Researcher: How does an antibody grip a site where hydrophobic side chains and backbone hydrogen-bonding groups lie among charges of both signs? That is the problem posed by a surface, built largely of strands, on a DUF3343 domain-containing protein from Clostridiaceae.

The target sequence is: MEEFYLLTFKNTHDAIGCEKLLKEKKLMLQIMPTPTSMTKSCGISIKVSKESIEEIKALINRNELSVKVIYLYIERQFTVINIDK

The starting antibody Fv is: VH: DVQLQESGPSLVKPSQTLSLTCSVTGDSSRERSWSWIRKFPGNRLEYMGYVTYSGSANYNPSLKSRISITRDTSKNQYYLDLNSVTTEDTATYYCANYRLDYWGQGTLVTVSA VL: DIVLTQSPATLSVTPGNSVSLSCRASQSVYNMLHWYQQKSHESPRLLIKYASDRESGIPSRFRGRGRGTRFRLSINSVETEDFGMYFCQQSYFLPATFGGGTKLEIK

Modeller: All structures here, and all verdicts on binding, are computed rather than measured. Numbering is sequential along each chain. Antibody residues are marked HC (heavy chain) or LC (light chain), and unmarked residues belong to the target. At the start, the HC loops engage E3, K50, I74 and E75, while the LC loops meet Y71, Q77 and the stretch from T79 to I81. Each variant is made from, and compared with, the best design so far, called the template.

Researcher: What comes of R to K at HC position 99 with M to K at LC position 32?

Modeller: The pair is predicted to be harmless but no help, so the template stays. Like the arginine, HC K99 hydrogen-bonds to the E75 backbone and lies near the positive R76. LC K32 gives up the methionine's packing against Q77.

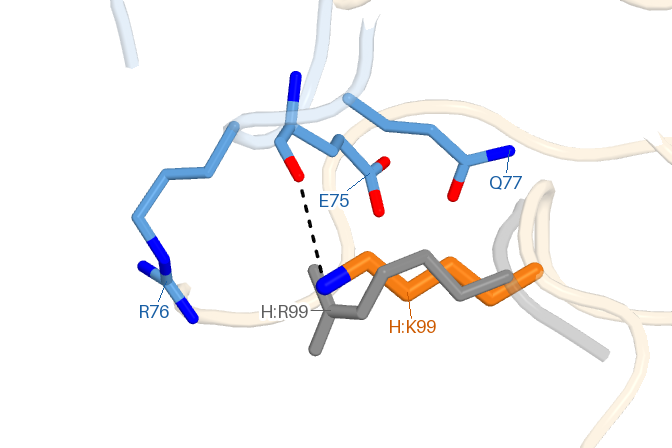
R to K at HC position 99, with the old side chain gray, the new one orange and target E75, R76 and Q77 blue. Only one of the repeated predictions is pictured each time, with dashes for its possible hydrogen bonds; some don't hold up in repeat predictions, and the text doesn't count them.

Researcher: And T to S at HC position 52?

Modeller: This variant is predicted to bind more tightly and becomes the template. The CDR-H2 serine keeps the hydrogen bond to E3 but, lacking threonine's methyl group, no longer packs against E3 and I74. The hydroxyl seems to be what matters, though the contacts do not explain the gain.

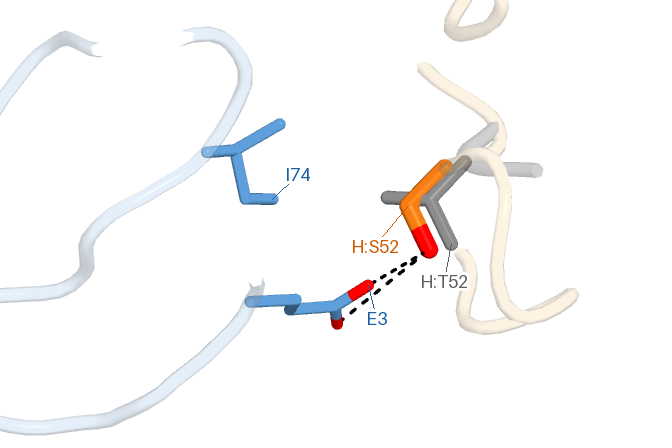
T to S at HC position 52, beside target E3 and I74.

Researcher: What about S to D at HC position 52 with Y to G at LC position 92?

Modeller: Predicted binding falls sharply. The template's HC S52 bonds to E3, and LC Y92 contacts Y71 and V80, but the variant cannot be placed reliably. Aspartate may repel E3, and glycine may loosen CDR-L3 where it pairs with the V80 backbone.

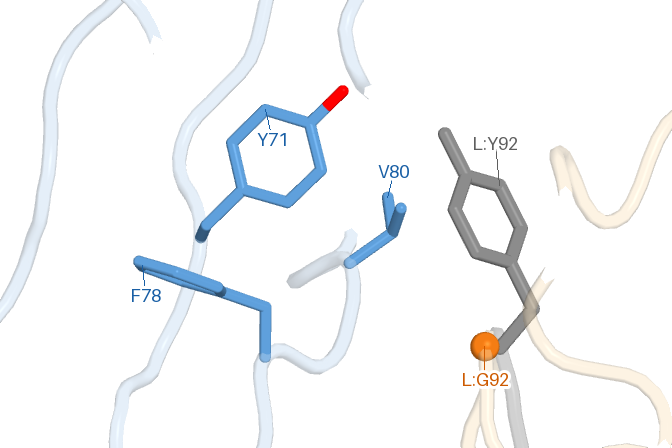
Y to G at LC position 92, beside target Y71, F78 and V80.

Researcher: How does R to K at HC position 99 fare with F to K at LC position 93?

Modeller: Together they are predicted to boost binding, and both are carried forward. LC K93 still rests against V80 and adds a hydrogen bond to N82, although LC Y92 loses its hold on Y71. HC K99 keeps the arginine's contacts. Lysine's hydrocarbon stem and polar tip plausibly suit V80 and N82, but neither substitution is seen alone.

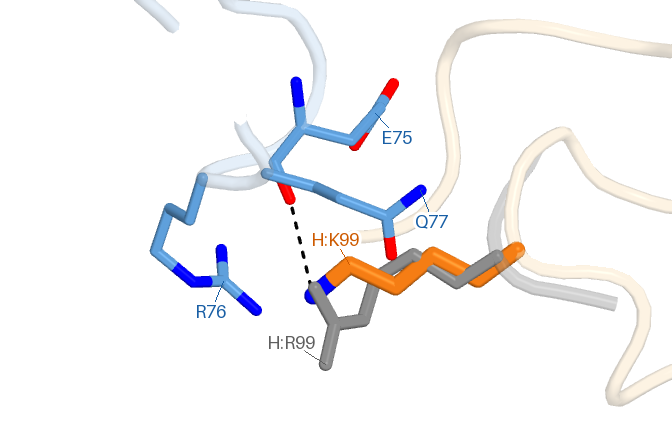
R to K at HC position 99, beside target E75, R76 and Q77.

Researcher: What follows from S to E at HC position 54 with L to A at LC position 94?

Modeller: The variant is predicted to bind much more weakly. The glutamate forms a salt bridge with K50 but puts negative charge beside E3, formerly a partner of the serine hydroxyl. LC A94 retains the backbone bond to V80 yet loses leucine's packing against T79 and I81. HC Y53 also loses its packing against M1.

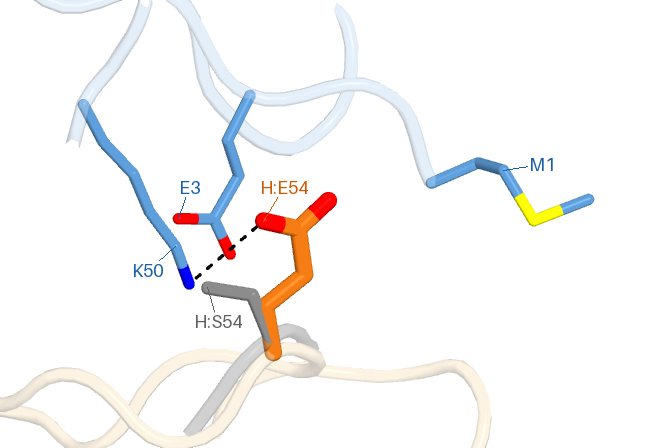
S to E at HC position 54, beside target M1, E3 and K50.

Researcher: Take Y to Q at HC position 50, K to S at HC position 99 and S to T at LC position 91.

Modeller: These are predicted to be very harmful, and no dependable complex emerges. They remove the ring covering L72 and I74 and the lysine holding E75, whereas LC S91 only grazes the target. The HC losses look the likelier cause, but the effects cannot be separated.

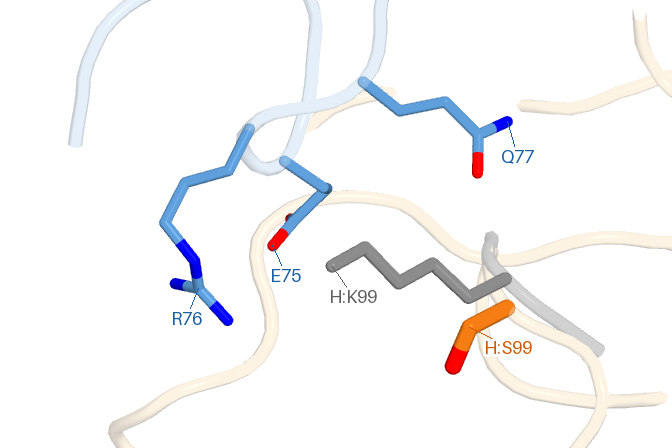
K to S at HC position 99, overlaid on the template's pose beside target E75, R76 and Q77.

Researcher: What does Y to N at HC position 98 do?

Modeller: On its own, it is predicted to diminish binding greatly. This CDR-H3 tyrosine lies against I74 and E75. The variant's contacts are uncertain, but a small polar amide probably cannot replace the ring's broad surface.

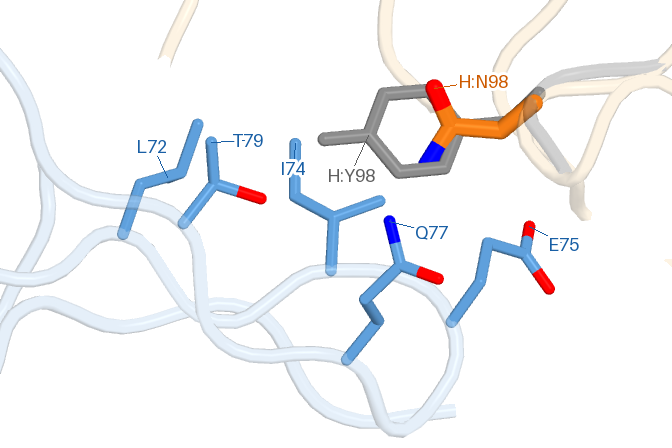
Y to N at HC position 98, overlaid on the template's pose near target L72, I74, E75, Q77 and T79.

Researcher: And S to E at HC position 54 with K to V at LC position 93?

Modeller: Weaker binding is predicted. Valine keeps the V80 contact but cannot hydrogen-bond to N82, and packing against M1 and I81 is lost elsewhere. HC E54 again pairs with K50 while sitting close to E3. Both variants with this glutamate fare worse, suggesting that repulsion offsets the salt bridge, though each carries another substitution.

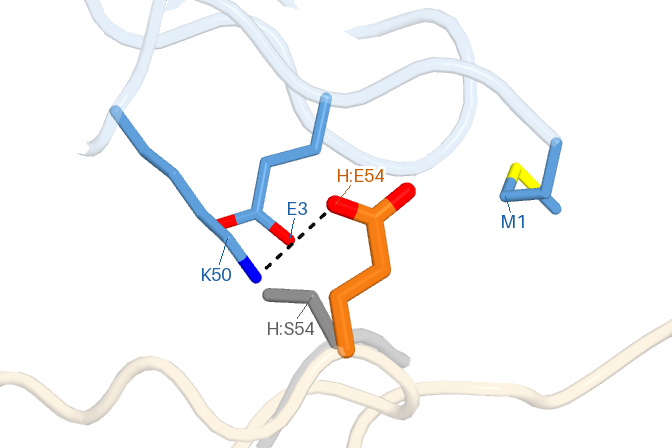
S to E at HC position 54, near target M1, E3 and K50.

Researcher: What of Y to L at LC position 30 with Y to I at LC position 92?

Modeller: The pair is predicted to be harmful. LC L30 merely brushes S37, where the tyrosine has no stable partner. LC I92 preserves the backbone bond to V80 but not the ring's packing against it, and LC L94 slips off I81. Thinner hydrophobic cover may explain the decline.

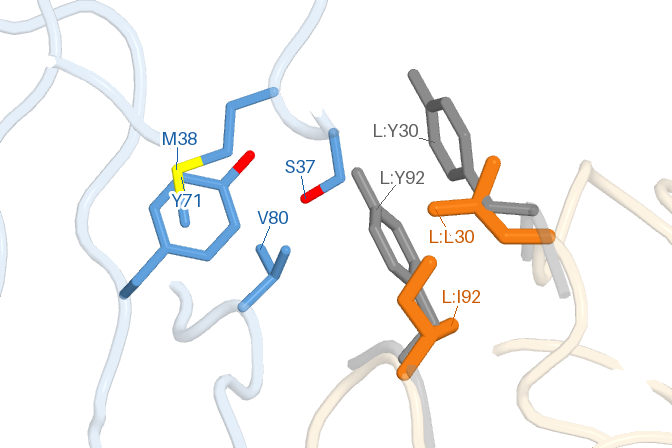
Y to I at LC position 92 and Y to L at LC position 30, with target S37, M38, Y71 and V80.

Researcher: How about Y to S at HC position 53?

Modeller: Predicted binding is about unchanged, and the template stands. Packing against M1 dwindles to a graze, while HC S54 loses a backbone bond to K50 and HC Y98 its packing against E75. These contacts appear dispensable here.

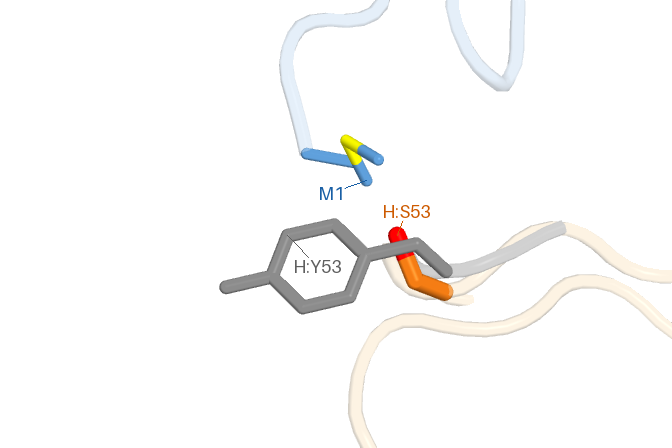
Y to S at HC position 53, beside target M1.

Researcher: What happens with K to R at both HC position 99 and LC position 93?

Modeller: The variant is predicted to bind more weakly, despite conserving charge. LC R93 maintains the V80 and N82 contacts, but HC R99 lacks the bond to the E75 backbone. LC S91 gains a backbone bond to T79, and LC L94 loses I81. Arginine does make that E75 bond in the starting design, so any advantage of lysine probably depends on its surroundings.

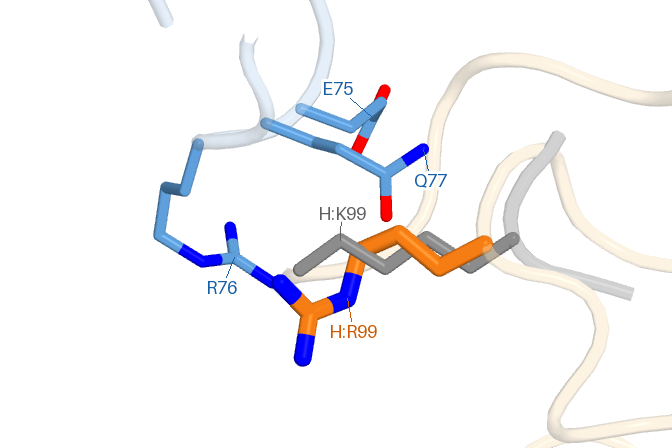
K to R at HC position 99, beside target E75, R76 and Q77.

Researcher: And R to Y at HC position 32 with Y to W at LC position 92?

Modeller: They are predicted to diminish binding severely. Both keep their backbone bonds, to E75 and V80 respectively, while HC Y32 adds packing against M1 and LC W92 against Y71. The contacts leave the decline unexplained, a reminder that touching more of the target need not help.

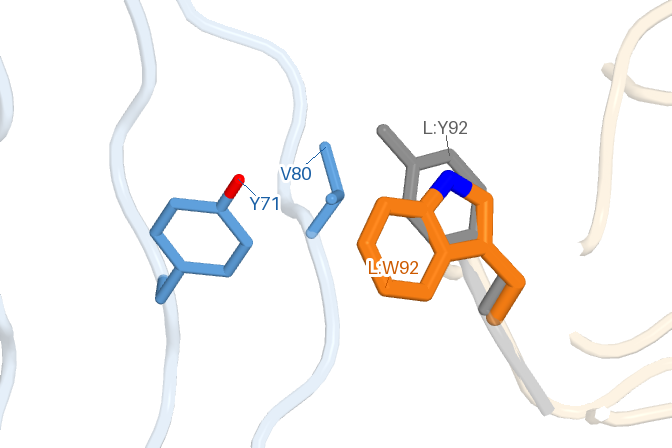
Y to W at LC position 92, beside target Y71 and V80.

Researcher: Consider E to K at HC position 31, Y to S at HC position 53 and A to I at HC position 57.

Modeller: The combination is predicted to be helpful and becomes the template. In CDR-H1, a negative charge near E75 gives way to a lysine that skims M1 and E75. HC S53 largely releases M1, and HC position 57 has no lasting contact before or after. Since the serine alone is neutral, relief of repulsion is a plausible reason, though the isoleucine may contribute indirectly.

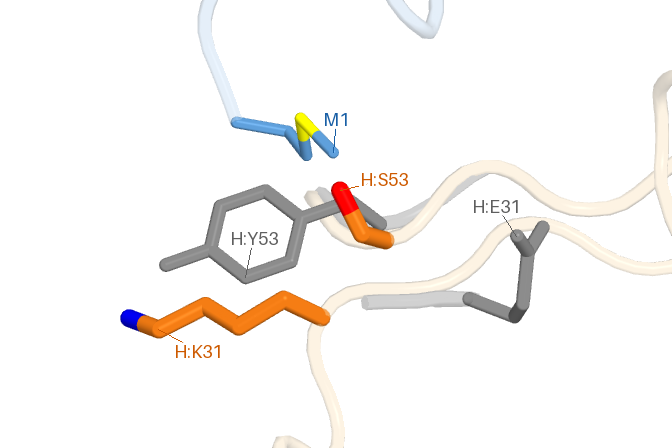
Y to S at HC position 53 and E to K at HC position 31, with target M1.

Researcher: What about N to D at LC position 31 with A to F at LC position 96?

Modeller: Tighter binding is predicted, so both are kept. Neither original residue engages the target steadily, nor does LC D31, but LC F96 just reaches Q77 and T79. LC S91 gains a hydrogen bond to Q77, while HC S33 loses its side-chain bond to E75 and LC L94 its packing against I81. The new ring may help seat CDR-L3.

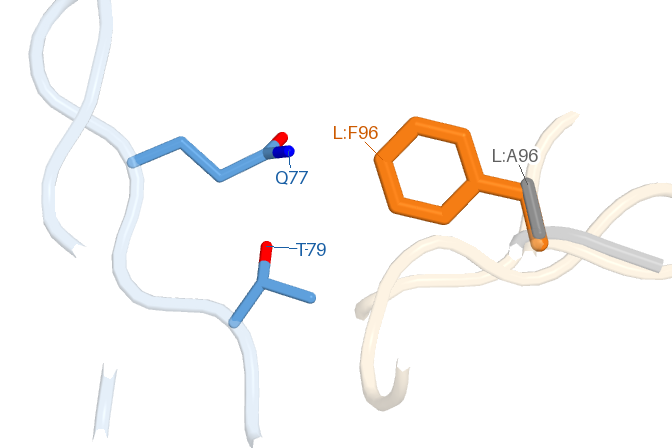
A to F at LC position 96, beside target Q77 and T79.

Researcher: And Y to N at LC position 30 with E to A at LC position 55?

Modeller: This pair is predicted to boost binding and joins the template. In CDR-L1, the tyrosine grazes S37 and T39, and the asparagine only S37. LC position 55, in CDR-L2, has no stable contact either way. Nothing in these contacts accounts for the gain.

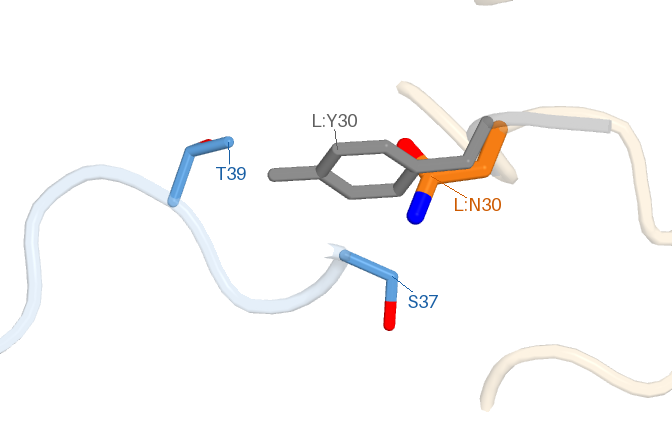
Y to N at LC position 30, beside target S37 and T39.

Researcher: What comes of S to F at HC position 33 with S to R at LC position 91?

Modeller: The variant is predicted to bind far more weakly. HC F33 packs against E3 and I74 but loses the backbone bond to E75, and LC R91 forfeits the bonds to Q77 and T79. HC S52 and HC S54 lose their bonds to E3, as does HC K99 to E75, although HC S56 gains a bond to K50 and LC F96 packs against T79. Bulk at one or both positions probably disturbs the polar network.

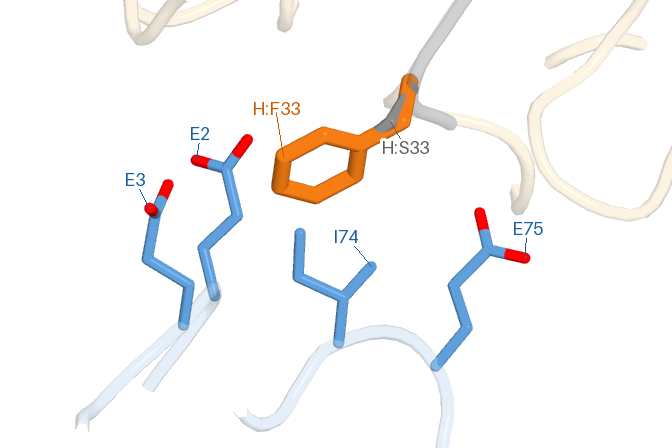
S to F at HC position 33, beside target E2, E3, I74 and E75.

Researcher: Which design is best overall?

Modeller: It is the template that acquires LC N30 and LC A55. It also carries HC K31, HC S52, HC S53, HC I57, HC K99, LC D31, LC K93 and LC F96. Its interface is modelled with confidence, and it is predicted to bind far more tightly than the starting design.

Its sequence is: VH: DVQLQESGPSLVKPSQTLSLTCSVTGDSSRKRSWSWIRKFPGNRLEYMGYVSSSGSINYNPSLKSRISITRDTSKNQYYLDLNSVTTEDTATYYCANYKLDYWGQGTLVTVSA VL: DIVLTQSPATLSVTPGNSVSLSCRASQSVNDMLHWYQQKSHESPRLLIKYASDRASGIPSRFRGRGRGTRFRLSINSVETEDFGMYFCQQSYKLPFTFGGGTKLEIK

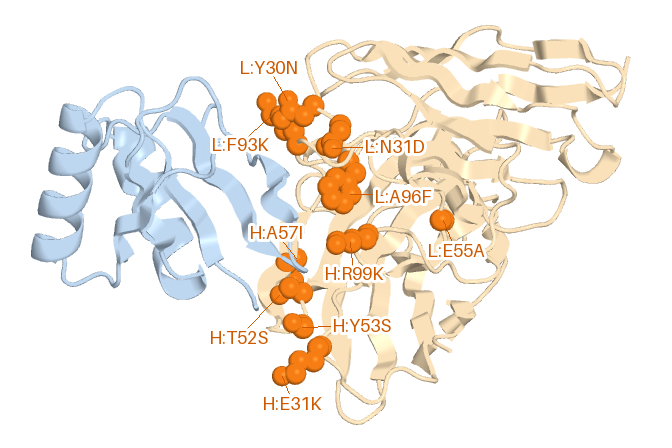
The whole final complex, with the target pale blue, the binder pale orange and side chains that differ from the start as orange spheres.

Researcher: So what does this target want from a binder?

Modeller: The predictions favor aromatic cover over I74, most clearly from HC Y98, with HC Y50 extending it to L72. Small hydroxyl residues at HC positions 52, 54 and 56 suit E3, while HC S33 and HC K99 hold E75. Q77 is met by LC M32, LC Y50 and LC S91. LC Y92 and LC L94 pair with the V80 backbone and supply hydrophobic packing, and between them LC K93 reaches N82 with its polar tip.

They disfavor acidic side chains near E3 or E75, shrinking the packing residues at HC position 98 and LC positions 92 and 94, and bulk at HC position 33 or LC position 91. Extra aromatic contact with M1 or Y71 shows no benefit. Most of these preferences come from combined substitutions, so they are firmer as a pattern than as rules for single positions.